Engineer: A tryptophan marks a loop at the binding site of our target, a flavin reductase family protein from a Phycisphaerales bacterium.

The target sequence: MTTNDSLAAALALIPSGCSIITAGDGKTGTGMLASWVQQASFDPPHVTVSVKDGRPIQAIIAESGRFVLNLLGEDPGAMFKHFGAGFGPGEPAFDGVDISENEWGVELGAAAGSLSCEVRSTVQAADHVVYVAEVCSTKADGGQKPYVHIRKSGLSY

The starting binder: VSLKDYRDKLYEEAEEIVERLAKEYGLSGKDAKELRKIGENFIQNFHDSGPEDVEEFLKLVLKQ

What lies around that tryptophan, W36?

Analyst: The site includes hydrophobic L33 and F80 and basic R55, R151 and K152, all facing a three-helix binder. Every structure and outcome here is a computed estimate, with nothing measured. Each step changes the binder's parent sequence, the best design so far.

Engineer: Would K to H at position 9 and E to I at position 34 strengthen the grip?

Analyst: No, predicted binding stays about level, so the parent sequence stands. The old residues only graze target Y157 and A85, and the variant's pose is too uncertain to interpret.

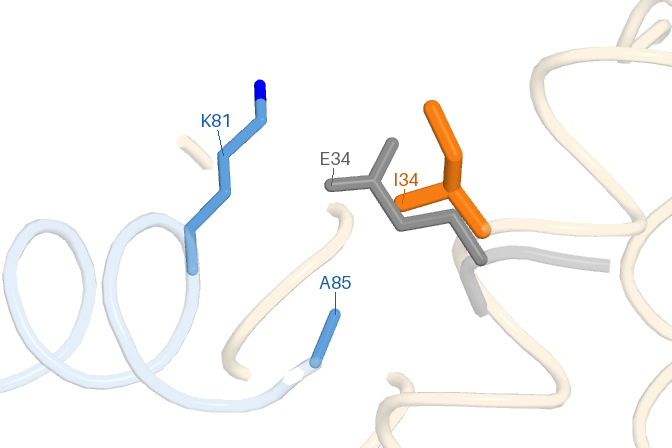
E to I at position 34 near target K81 and A85, with the old side chain gray, the new orange and target residues blue. Throughout, dashed lines are the polar contacts of just the one model drawn; a bond that most other predictions lack is treated as absent in the text.

Engineer: Do L to F at position 3, N to R at position 41 and F to I at position 42 leave binding unchanged?

Analyst: No, predicted binding drops, and we discard them. In the parent sequence, L3 rests on target L7 and N41 hydrogen-bonds to the target's G84 backbone. Without a reliable new pose, the cause is unclear.

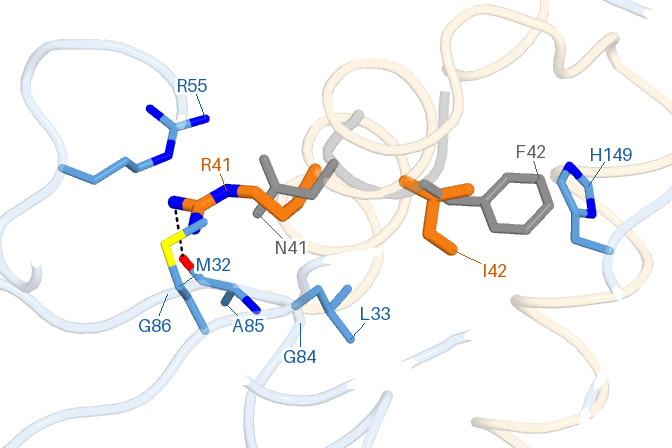
N to R at position 41 and F to I at position 42, near target L33, G84 and H149.

Engineer: Is it true that D to E at position 48 and E to D at position 56 leave binding unaffected?

Analyst: Yes, essentially, in the prediction, and neither is kept. Loop residue 48 shifts from target A12 to A8, while 56 retains its salt bridge with target K152. Preserving both charges may explain the tie.

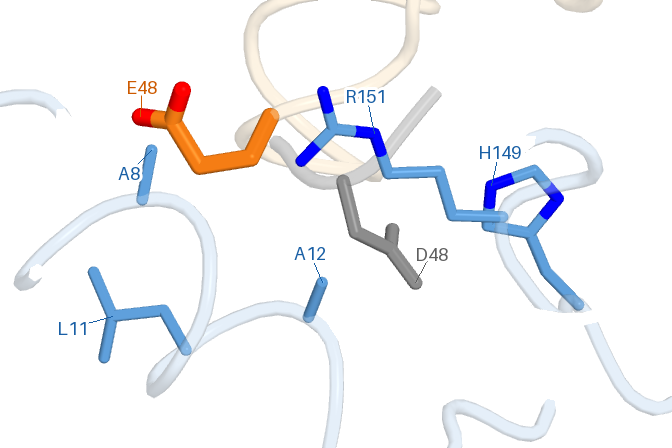
D to E at position 48, near target A8, A12 and R151.

Engineer: Do D to P at position 5 and D to N at position 48 undermine the parent sequence?

Analyst: No, predicted binding improves, and both carry forward. P5 only brushes target N4. N48 adds target A8 and L11 to its contact with A12. A neutral amide may suit that nonpolar patch better than an acid, though proline could contribute too.

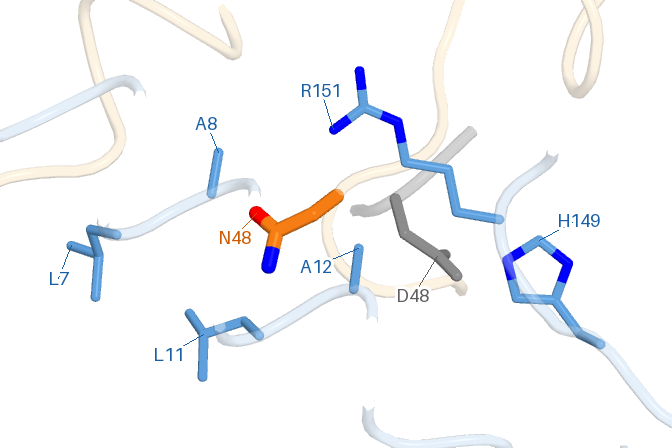
D to N at position 48, near target A8, L11 and A12.

Engineer: Tell me plainly whether V to R at position 1 and P to E at position 5 help or harm.

Analyst: They harm predicted binding and are dropped. V1 lies against target T3 and L7, whereas neither charged replacement finds a steady partner. Losing that nonpolar contact may matter.

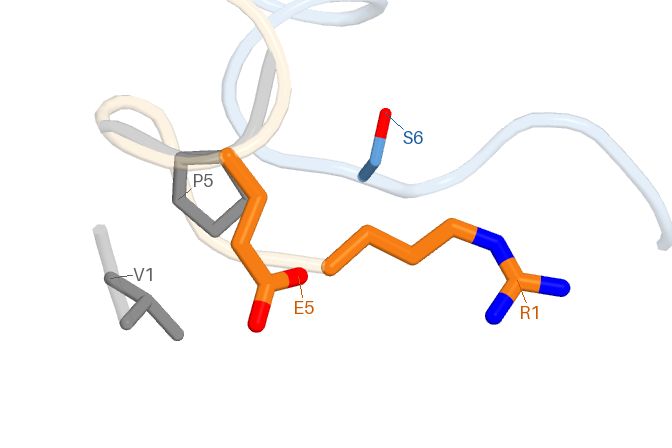
V to R at position 1 and P to E at position 5 near target S6, with the old binder laid onto the new pose.

Engineer: Would Y to Q at position 6 and Q to L at position 64 tighten the hold?

Analyst: No, it is predicted to weaken, so we keep neither. Y6 hydrogen-bonds to target R151, and the terminal Q64 to the target's A78 backbone, a bond leucine's side chain cannot make. The new pose is uncertain, so either change could be responsible.

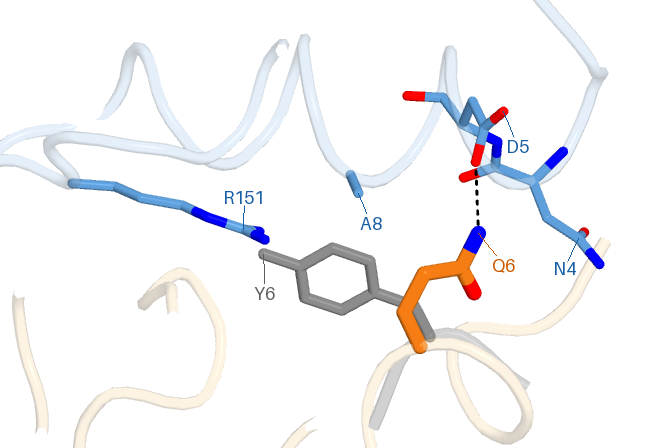
Y to Q at position 6, near target A8 and R151.

Engineer: Does binding stay the same with K to R at position 9 and S to L at position 49?

Analyst: No, predicted binding rises, and both join the parent sequence. R9 reaches target L155, and L49 trades serine's hydrogen bond for packing against target H149. Binder F42 and F46 also settle onto target F80, suggesting better hydrophobic burial.

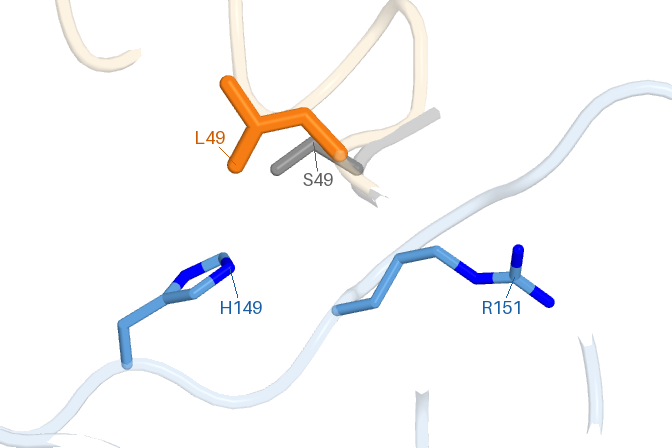
S to L at position 49, near target H149 and R151.

Engineer: Is binding unaffected by L to F at position 3 and Q to R at position 64?

Analyst: No, it is predicted to fall sharply, and both are discarded. F3 keeps target L7 and L11 but loses A8. R64 gives up glutamine's hold on target G77, A78 and K81, perhaps because it is longer and shares the lysine's charge.

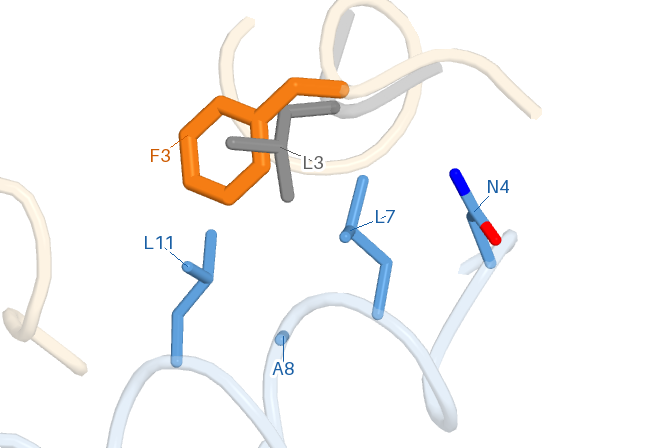
L to F at position 3, near target L7, A8 and L11.

Engineer: Do G to K at position 29 and N to D at position 45 undercut what already works?

Analyst: No, the variant keeps pace in the prediction, without replacing the parent sequence. Position 29 has no steady target contact either way. D45 moves from target L33 to M32 and forms a salt bridge with target R55, but the pair shows no net benefit.

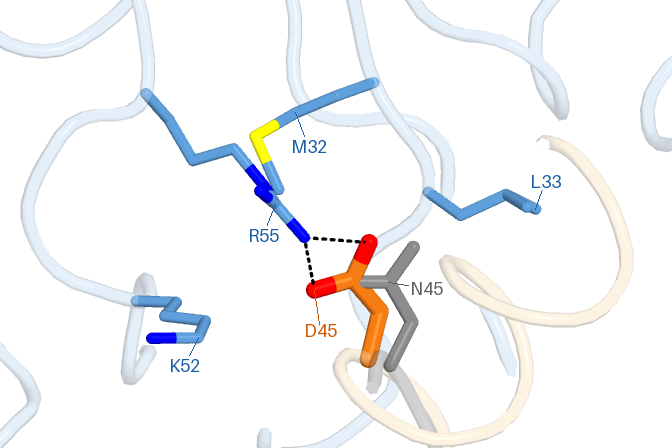
N to D at position 45, near target M32, L33 and R55.

Engineer: Do Y to E at position 6, R to E at position 9 and N to D at position 48 help or harm?

Analyst: They do great harm to predicted binding and are dropped. Three acids replace residues touching nonpolar target A8, L155 and A12. Burying charge there could be costly, but no dependable pose supports that explanation.

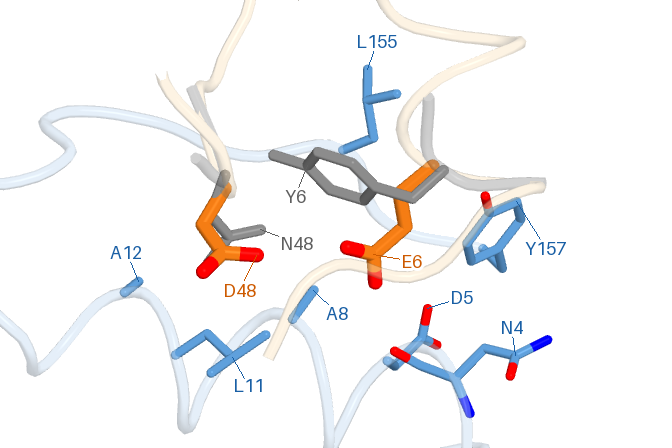
N to D at position 48 and Y to E at position 6 near target A8 and A12, with the variant laid onto the earlier pose.

Engineer: Would V to I at position 1 and G to N at position 50 improve the grip?

Analyst: No, the modelled grip weakens, so the parent sequence stays. I1 keeps valine's contacts. N50 reaches target R151 and K152 but loses glycine's backbone hydrogen bond with target S153. The loop may need glycine's flexibility.

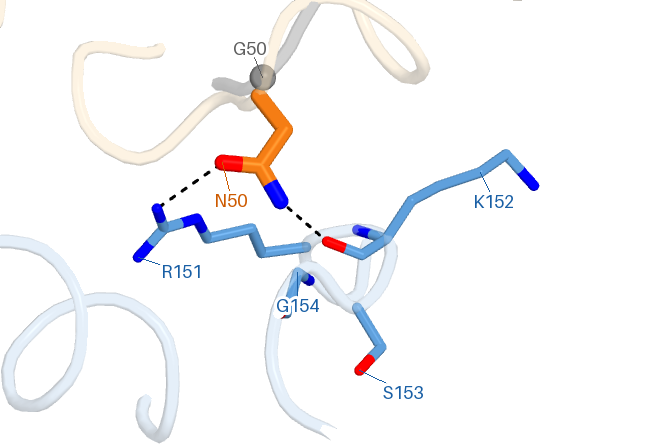
G to N at position 50, near target R151, K152 and S153.

Engineer: Do Q to E at position 44 and L to A at position 60 leave binding where it is?

Analyst: Yes, roughly, by prediction, and neither is adopted. E44 turns a hydrogen bond with target R55 into a salt bridge, while the small A60 loses target P76 and F80. The effects may cancel, or both may be minor.

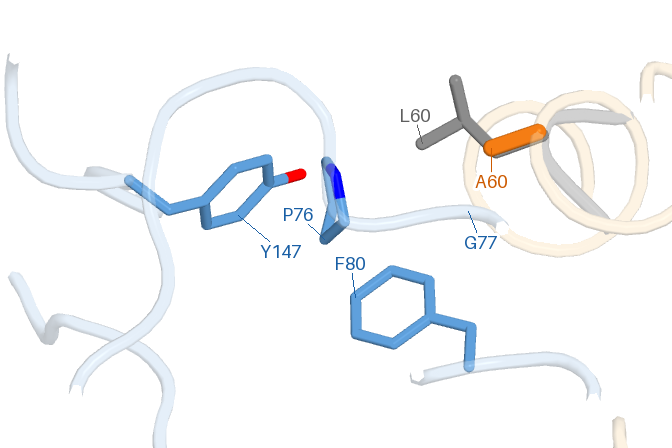
L to A at position 60, near target P76 and F80.

Engineer: Is it true that S to D at position 2, F to W at position 42, N to F at position 48 and P to E at position 51 make no difference?

Analyst: No, predicted binding drops steeply, and all are discarded. D2 keeps its backbone bond to target N4, but W42 loses target L33, F48 loses A12 and E51 loses L155. The larger rings may fit poorly, though no change is isolated.

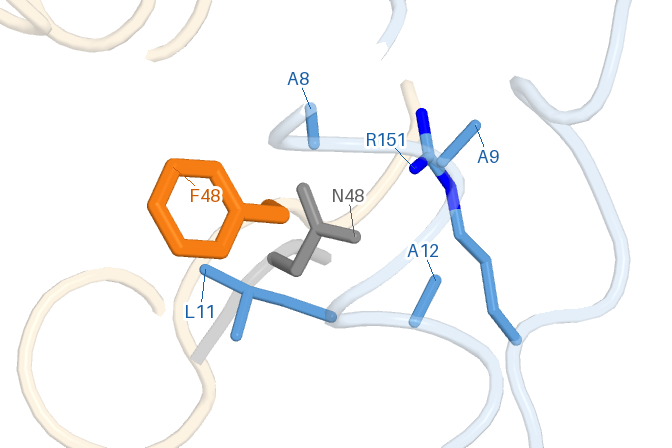
N to F at position 48, near target A12 and R151.

Engineer: Do E to Q at position 52, L to A at position 60 and Q to D at position 64 undermine the parent sequence?

Analyst: Yes, predicted binding suffers, and none is kept. Q52 retains its backbone bond to target S153, and A60 again loses target F80. D64 loses target K81 and sits near target D75, where like charges probably repel.

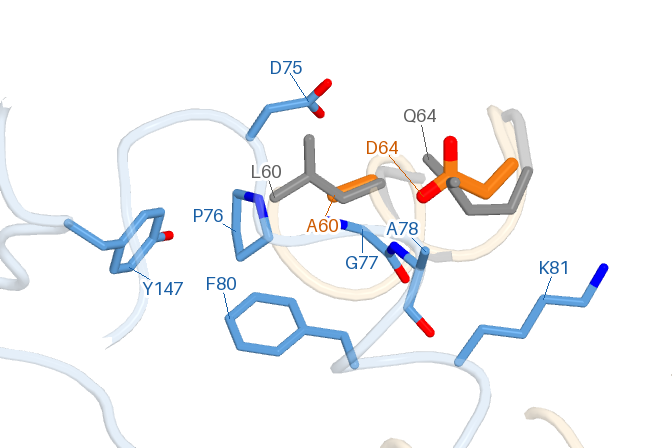
Q to D at position 64 and L to A at position 60, near target D75, F80 and K81.

Engineer: Tell me whether N to D at position 45, H to G at position 47 and N to L at position 48 help or harm.

Analyst: They help predicted binding greatly, and all carry forward. D45 pairs with target R55 and contacts M32 and L33. G47 gives up histidine's contact with target W36 but bonds to R151 through its backbone, while L48 only skims the target. Since D45 brought no gain alongside K29, the reshaped loop may matter, alone or with it.

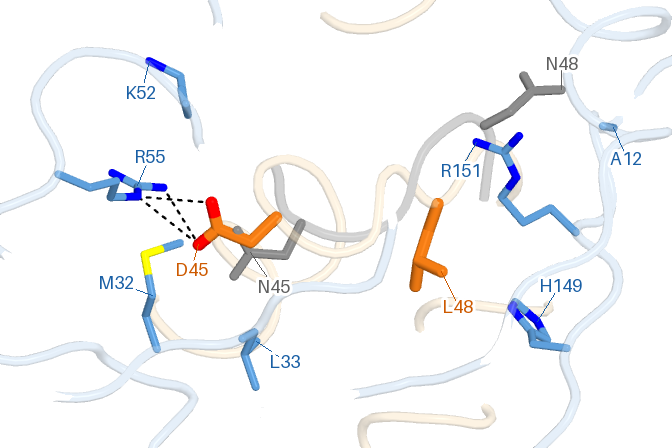
N to D at position 45 and N to L at position 48, near target R55, H149 and R151.

Engineer: Would R to H at position 9, E to I at position 34, Q to D at position 44 and L to N at position 48 strengthen binding?

Analyst: Yes, predicted binding improves, and all are kept. H9 loses a salt bridge with target D5, and I34 only grazes target A85. D44 forms a salt bridge with target R55. N48 now hydrogen-bonds to the target's L11 and I14 backbones and to R151, which leucine's side chain cannot do. These polar contacts plausibly drive the gain.

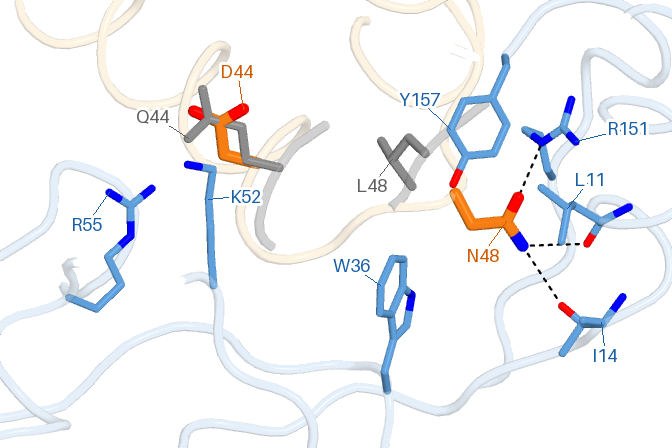
L to N at position 48 and Q to D at position 44, near target L11, I14, R55 and R151.

Engineer: Do N to Q at position 41 and N to W at position 48 leave binding unchanged?

Analyst: No, predicted binding falls a long way, and both are dropped. Q41 loses hydrogen bonds to the target's G84 and A85 backbones. W48 merely leans on target R151, without asparagine's bonds. Both spots appear to suit a short amide.

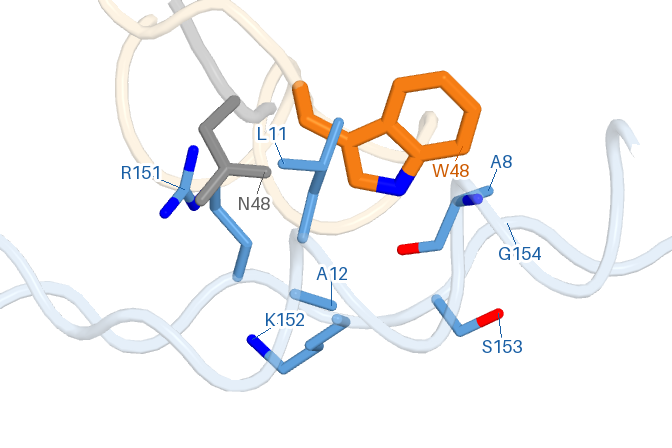
N to W at position 48, near target L11, A12 and R151.

Engineer: Which design comes out best overall?

Analyst: The parent sequence carrying D44, D45, G47 and N48. It is predicted to bind far better than the start, with a confidently modelled interface.

Its sequence: VSLKPYRDHLYEEAEEIVERLAKEYGLSGKDAKILRKIGENFIDDFGNLGPEDVEEFLKLVLKQ

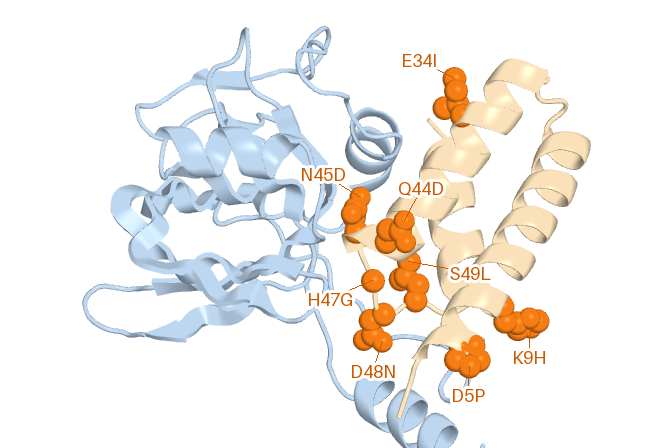
The final complex, with the target pale blue, the binder pale orange and side chains that differ from the start as orange spheres.

Engineer: What does this target want from a binder?

Analyst: The predictions favor a hydrophobic core contact, with binder F42, F46, F57, L60 and V61 around target F80, and L49 against target H149. Binder V1 and L3 cover target L7. Around these, they favor acids at 44 and 45 facing target R55, an acid at 56 facing K152, and amides at 41, 48 and 64 bonding to the target backbone. The best design also has Y6 against target N4 and D5, and loop glycines at 47 and 50.

They argue against aromatic rings at 48, phenylalanine at 3, charge at 1 or 64, and replacing Y6 or N41. Those changes all come in groups, so the individual preferences remain inferences.